# Shaping a nanobody against limonene-1,2-epoxide hydrolase

The target is limonene-1,2-epoxide hydrolase from Nocardia seriolae: MSTTPETRTVIENYIRAMLARFDTTAPITQEVHGVLADGDRAVAEWTTRATTAAGEEYVNDVVITFRVTGGRIAEAREHFDTAYAARLLFNAG

The starting nanobody, numbered sequentially along its chain: DVQLVESGGGLVQPGGSLRLSCAASESFFGPGFSAWYRQGPGEQRELVAVILTRTESAYADSVKGRFTISRDNAKNMVYLLMSNLRPEDTAVYYCNRVGARPWGQGTQVTVSS

This is the structural model for those sequences.
Amino acid sequence: MSTTPETRTVIENYIRAMLARFDTTAPITQEVHGVLADGDRAVAEWTTRATTAAGEEYVNDVVITFRVTGGRIAEAREHFDTAYAARLLFNAG
Amino acid sequence: DVQLVESGGGLVQPGGSLRLSCAASESFFGPGFSAWYRQGPGEQRELVAVILTRTESAYADSVKGRFTISRDNAKNMVYLLMSNLRPEDTAVYYCNRVGARPWGQGTQVTVSS
């Protein structure tokens, strides 16, 4: 059973590694607001920002919930405004 | 460093079906959307399908009802099932997360009689 500090560390390290992938190549940013952990569960919250090719701003708040088992993320569930995201991804106009 | 390997392309008749596969080194946990893009001859790469959440996906109008994106999180695999293929679907197909690099080599789909 993962402890709260272990769970927080696993999630924070994973998010840091993922974000490093985007920093050099894409006009998309992720601003992490925090990680809350309790036992083997955690919640991360951030804001994704991007500008479309047409110059429209995309700003979406994201919550992901996690379960950590054996130092690994065993489950993740994403929550955000999906209708908004789909509109910007395909229609931009 | 991310590796993306697309496979499953080929030559098919109009009306046919193909299933594309994408092996990616990225975990299914994290920001960004798993997606399929395509690039036809002389065209820009365009988004075809995207997984938004575990239960929601979205598609370009040109492929709605014919293509299905899915993923296997345990295997870090993403799939594109293509049915009722048309000559206009001829393209190199690429997987990636939206906004990410690098790109893989892609897999060629050719729809021709």

All structures and effects on binding here come from computation, not from experiment.

## CDR1, CDR2 and the surface around target T82

We begin with G30I+L52N. In the binder, G30 grazes target Y14 and E78, while L52 rests on target T82. Here's what the pair does: it lowers predicted affinity. I30 reaches target M18 and N52 turns to E78, but the binder's V50 and T53 lose target L89 and F80. Those losses may outweigh the gains, and we keep the starting sequence as the working design.

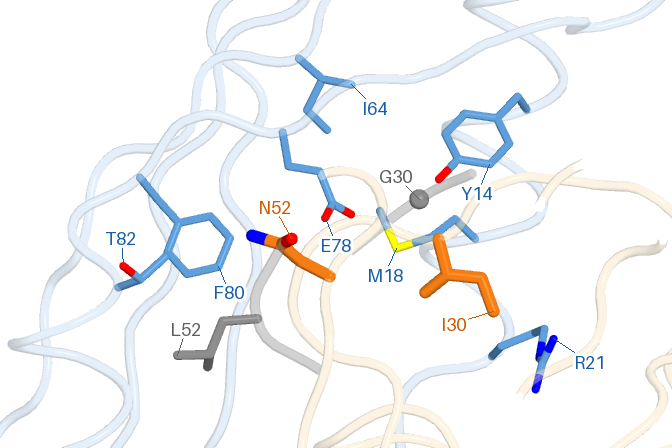
L52N and G30I near target M18, E78 and T82, with old side chains gray, new ones orange and target residues blue. The close-ups each come from a single predicted structure, whose polar contacts are dashed; some don't hold up in repeat predictions, and the text doesn't count them.

Next comes L52P+G99D, replacing that same leucine and a CDR3 glycine that brushes target F22, T25, A26 and I28. Owing to these mutations, the modelled complex weakens sharply. No reliable binding geometry emerges, so contacts cannot explain it, though proline could distort CDR2.

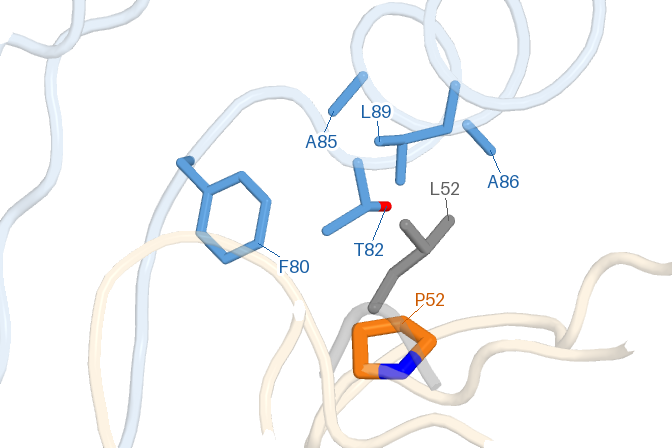
L52P with target F80, T82 and L89.

P31A+L52R changes the leucine on T82 along with a proline that lightly touches target M18 and W46. The predicted change in binding is a large decrease. Again the binder cannot be placed with confidence. A long, charged arginine may suit this largely nonpolar patch poorly.

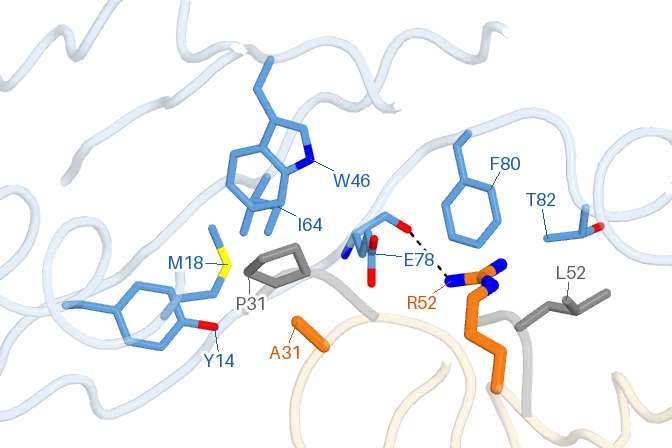
L52R and P31A with target M18, W46 and T82.

In G32Y+E56N, the glycine skims target E78 and the glutamate hydrogen-bonds to target T82. Introducing both leaves predicted affinity about unchanged. Y32 lies against target R21 and F22, while N56 keeps touching T82 without the bond. Gain and loss may cancel, and neither mutation is kept.

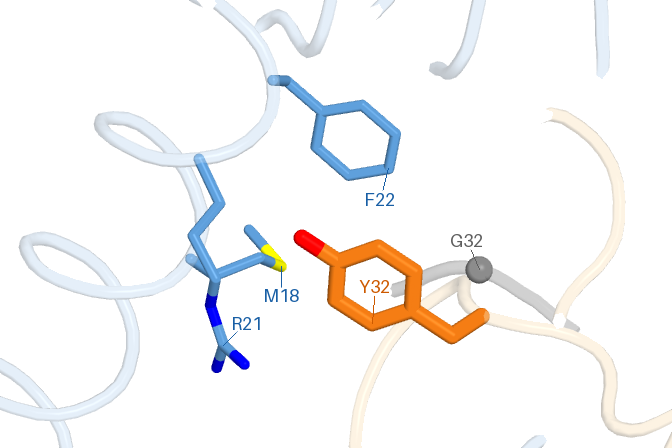
G32Y with target M18, R21 and F22.

Now take S27D+P31S+L52F. S27 is at the edge of target Y14, P31 beside M18 and W46, and L52 on T82. Grafting these onto the working design loosens its predicted grip. D27 has no lasting contact, and S31 meets Y14. F52 spreads across target F80, T82, A85, A86 and L89, but the binder's F33 and V50 lose L89, so the ring may be displacing its neighbours.

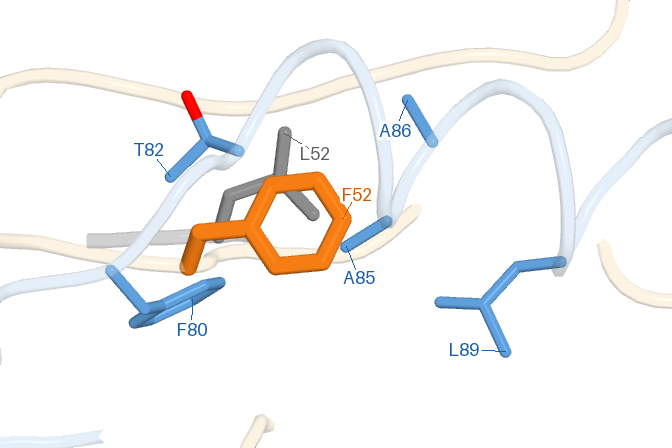
L52F with target F80, T82, A85, A86 and L89.

L52F+V98I pairs the same change over T82 with one in CDR3, where V98 leans on target L89. Here's the computed result: affinity stays about level. F52 covers the same patch, but I98 and the binder's F33 both leave L89. This looks like an exchange of contacts, and the working design stands.

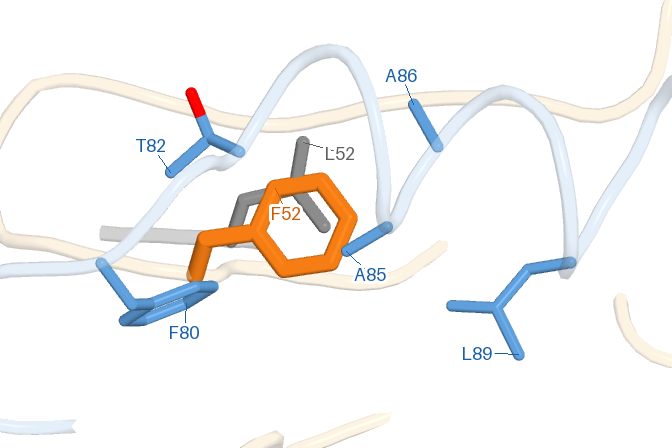
L52F against target F80, T82 and L89.

Consider V50W+R101E. V50 sits on target L89 and F90, and R101 brushes target R21, T24 and T25. With these mutations, the modelled complex weakens. W50 keeps F90 but trades L89 for T82, which the binder's L52 loses. E101 lands beside the negatively charged target D23. Crowding, repulsion or both could be responsible.

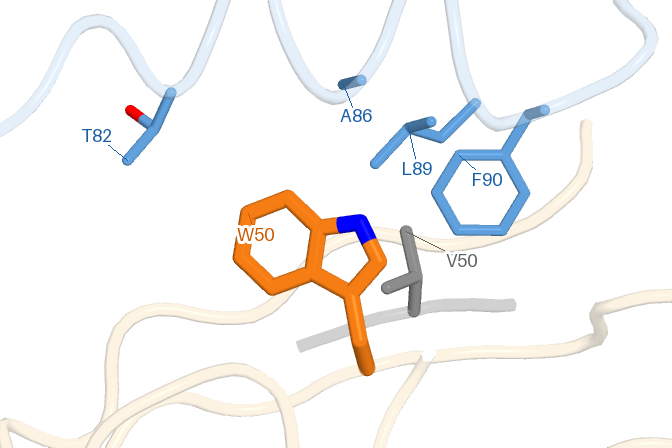
V50W with target T82, L89 and F90.

## CDR1 beside target Y14, and the CDR3 edge

F28G+P31Y+L52I replaces a phenylalanine grazing target Y14, the proline near M18 and W46, and the leucine on T82. The predicted effect is a drop in binding. Y31 makes a backbone hydrogen bond to Y14 and contacts target I73 and A76, while I52 touches F80 and T82. These added contacts don't explain the decline.

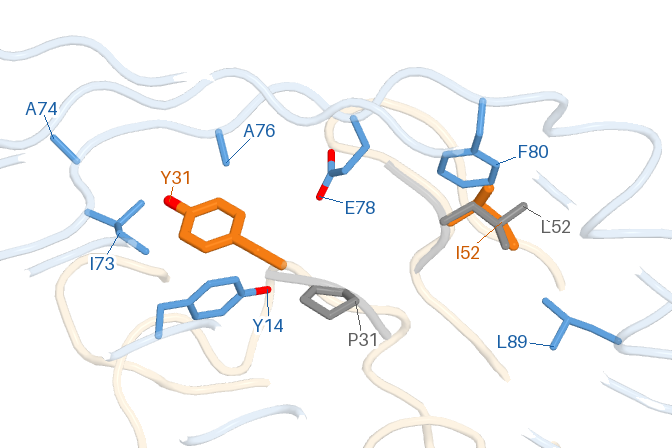
P31Y and L52I near target Y14, I73, A76 and F80, with the old binder overlaid on the new pose.

G30A+G99D+R101Y alters only glancing contacts: G30 with target Y14 and E78, G99 around target T25, and R101 around target R21. Introducing the trio leaves predicted affinity much as it is. A30 and D99 hold no steady contact, and Y101 just brushes R21. Nothing is kept, but D99 appears tolerable, which points to L52P in the earlier collapse.

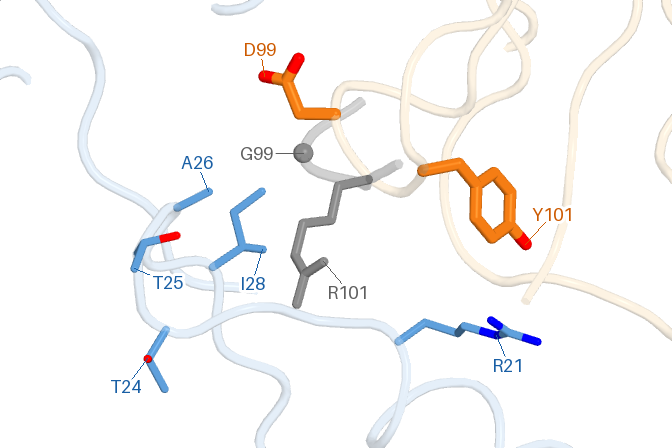
R101Y and G99D with target R21, T25 and I28.

Now G30L alone, at the glycine skimming target Y14 and E78. Adding it tightens the predicted grip. L30 itself only grazes Y14, but the binder's R97 no longer sits near the like-charged target R21. Leucine may help indirectly, by settling a flexible loop. This mutant becomes the working design.

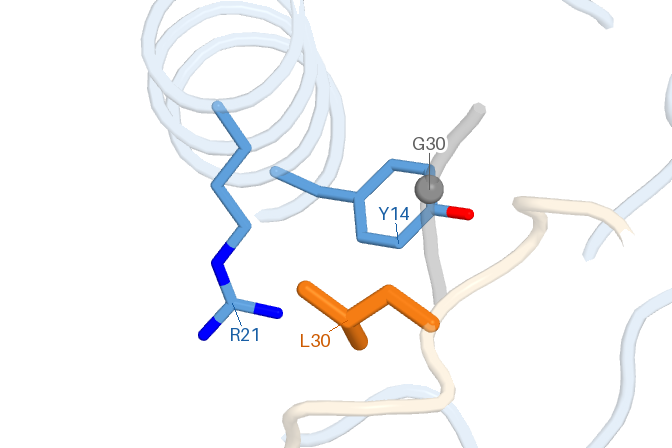
G30L with target Y14 and R21, the old binder overlaid on the new pose.

We turn to P31F+F33M. P31 now rests on target Y14, and F33 on target F80 and L89. Here's what they do: they raise predicted affinity. F31 nestles among target M18, W46, I64, F66, A76 and E78, while M33 preserves the old contacts. Filling that mostly hydrophobic pocket is a likely reason, though the two mutations aren't separated. Both go forward.

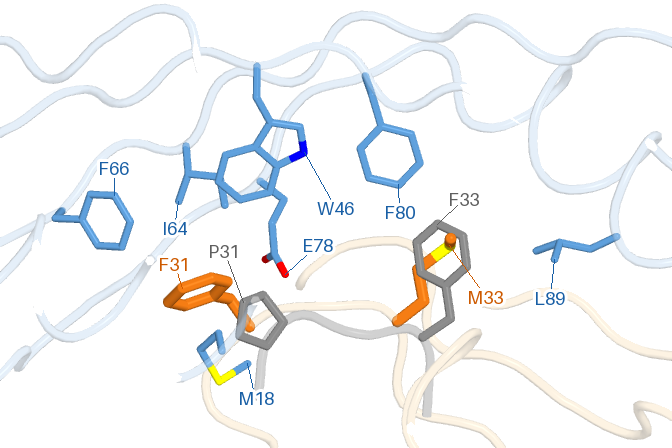
P31F and F33M with target M18, W46, I64, F66, F80 and L89.

F31D+R54L changes that pocket residue and a CDR2 arginine lying against the like-charged target R77. Owing to the pair, the modelled complex weakens. L54 still touches R77. D31 hydrogen-bonds to target Y14, but gives up the hydrophobic contacts and puts a negative charge near target E78, probably a poor bargain.

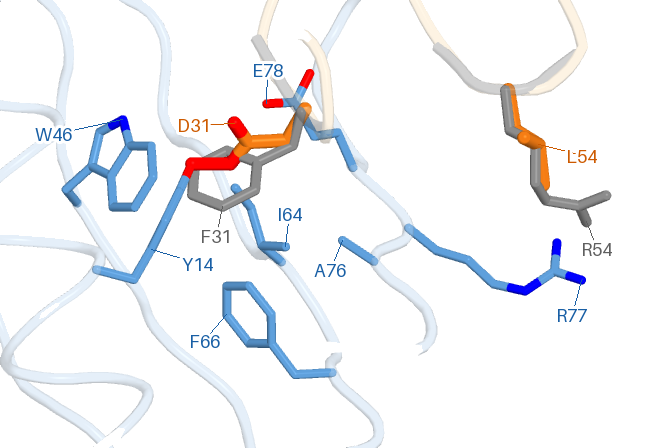
F31D and R54L with target Y14, W46, R77 and E78.

In F31Y+R97Y+R101N, F31 starts in the pocket, R97 hydrogen-bonds to the backbone of target M18, and R101 forms a salt bridge with target D23. The predicted change in binding is essentially none. Y31 moves out toward target Y14, A17, M18 and R21, Y97 meets R21, and N101 loses the salt bridge. New backbone hydrogen bonds from the binder's L30 to Y14 and R54 to E78 may compensate. The working design stays.

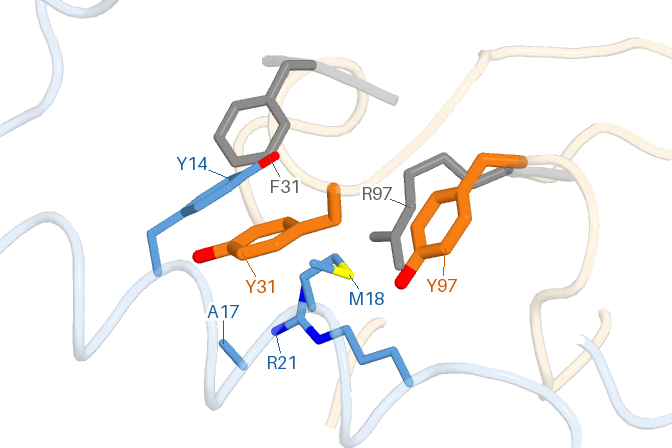
F31Y and R97Y with target Y14, A17, M18 and R21, the old binder overlaid on the new pose.

## CDR2 along the target helix ending at F90

Here is L52F by itself, replacing the leucine on target T82. Introducing it decreases predicted affinity. The ring again spans the patch from F80 to L89, but the binder's V50 and V98 lose L89, and T53 loses F80. In every mutant carrying it, F52 seems to gain contacts at its neighbours' expense.

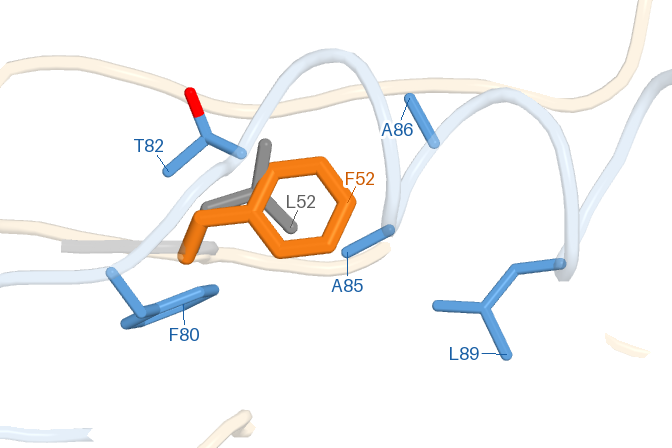
L52F beside target F80, T82, A85, A86 and L89.

Next is V50F+E56D+Y59S. V50 contacts target L89 and F90, E56 bonds to T82, and Y59 skims F90. Grafting these on greatly loosens the predicted grip. F50 slides to target F90 and A92, D56 keeps the hydrogen bond, and S59 drifts out of contact. The whole binder shifts, and its CDR1 loses contacts with target Y14, I64 and I73. As with tryptophan, a ring at position 50 may be too bulky.

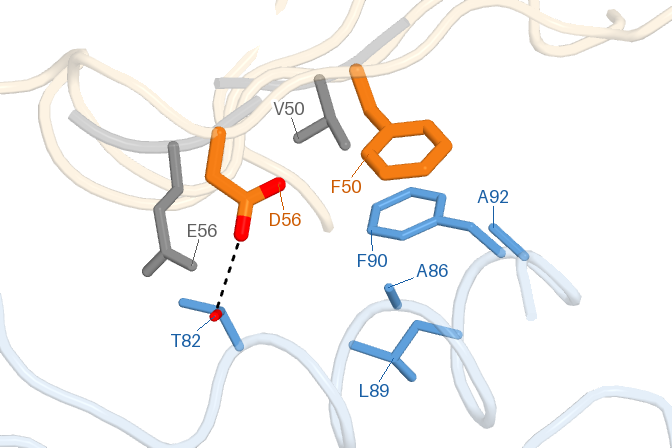
V50F and E56D with target T82, L89, F90 and A92.

## Target Y14 and the strand carrying R77

Now L30Y+R54Y+V98I. L30 touches target I73, R54 lies against target R77, and V98 rests on target L89. Here's the prediction: affinity rises. Y30 contacts both Y14 and I73, and binder residues 28 to 30 make backbone hydrogen bonds to Y14. Y54 keeps R77 without the repulsion and adds a backbone bond to E78, which also forms a salt bridge with framework R71. I98 stays on L89. Better anchoring and charge relief may both help, and all three mutations enter the working design.

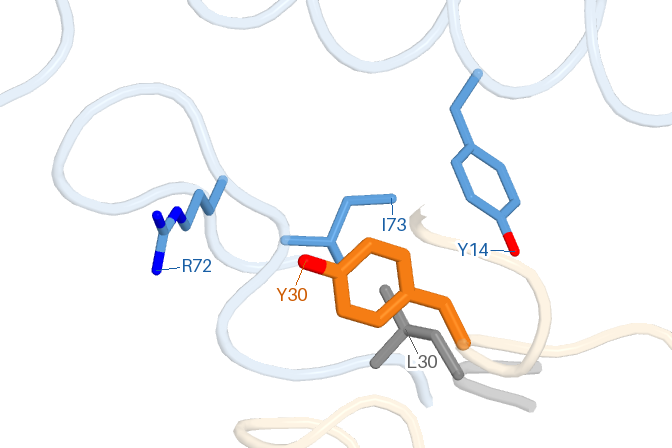
L30Y with target Y14, R72 and I73.

F31L+Y54R+E56A changes the phenylalanine in the pocket, the tyrosine on target R77 and the glutamate bonded to target T82. With these, the modelled complex weakens. L31 retains target Y14, I64 and F66 but loses M18, W46 and E78. R54 restores the charge conflict, A56 cannot bond to T82, and CDR1's backbone bonds to Y14 vanish. Any of these could contribute.

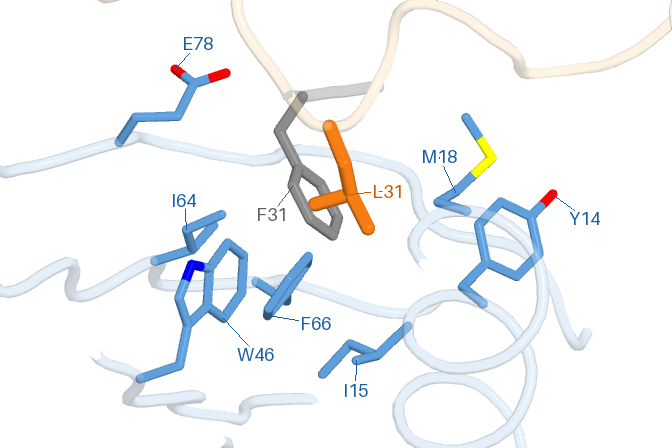
F31L with target Y14, M18, W46, I64 and F66.

Take F31L alone, where the ring contacts target Y14, M18, W46, I64, F66 and E78. The predicted change in binding is a decrease. L31 reaches only Y14 and M18, and the binder's F29 loses its bond to Y14. Despite gains elsewhere, leucine seems to fill the pocket less well than phenylalanine.

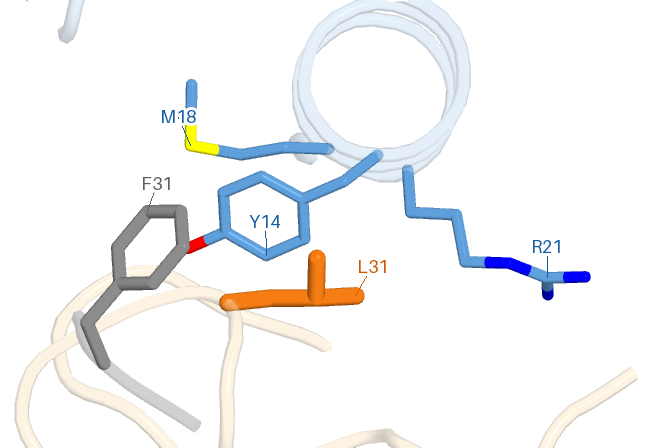
F31L with target Y14, M18 and R21, the old binder overlaid on the new pose.

Then there is Y54E, at the tyrosine that leans on target R77 and bonds through its backbone to E78. Introducing it sharply decreases predicted affinity. E54 does form a salt bridge with R77, but its E78 bond goes, and binder residues 27 to 29 lose their hold on target Y14. Complementary charge apparently cannot make up for those anchors.

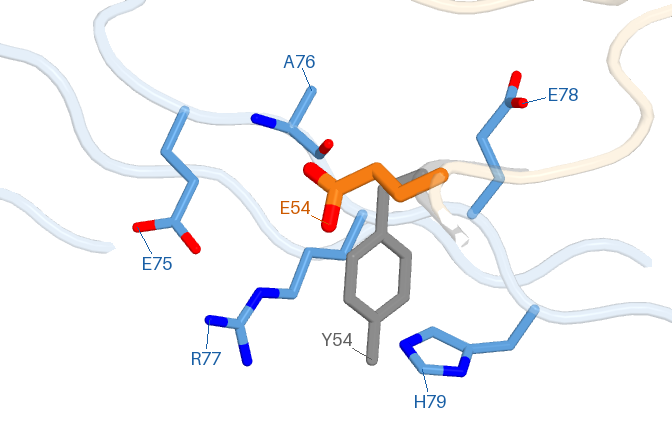
Y54E with target R77, E78 and H79.

## The whole interface

The best design carries G30Y+P31F+F33M+R54Y+V98I. It has a confidently modelled interface and is predicted to bind far better than the start.

Its sequence is: DVQLVESGGGLVQPGGSLRLSCAASESFFYFGMSAWYRQGPGEQRELVAVILTYTESAYADSVKGRFTISRDNAKNMVYLLMSNLRPEDTAVYYCNRIGARPWGQGTQVTVSS

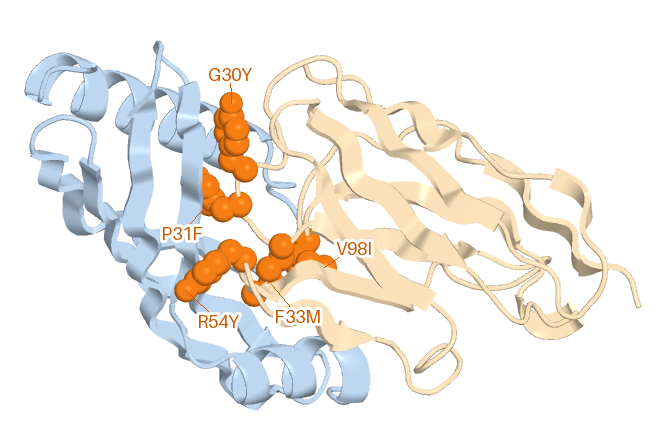
The final complex, with the target pale blue, the binder pale orange and side chains that differ from the start as orange spheres.

So what does this target want? The predictions favor phenylalanine at binder position 31, in the pocket lined by target M18, W46, I64 and F66, over leucine or aspartate. They favor a large side chain, leucine or tyrosine, at 30, with the CDR1 backbone bonded to target Y14. At 54, tyrosine appears to suit target R77 better than either charge.

Around target F80, T82, L89 and F90, they favor moderate nonpolar side chains: the binder's M33, L47, V50, L52 and I98, with E56 bonding to T82. Binder E26 and R101 add salt bridges to target R21 and D23, though the latter seems dispensable. The predictions argue against rings at 50, against replacing L52, especially with proline or arginine, and against acidic residues beside target D23 or E78. Above all, they favor new contacts that leave the neighbouring ones in place.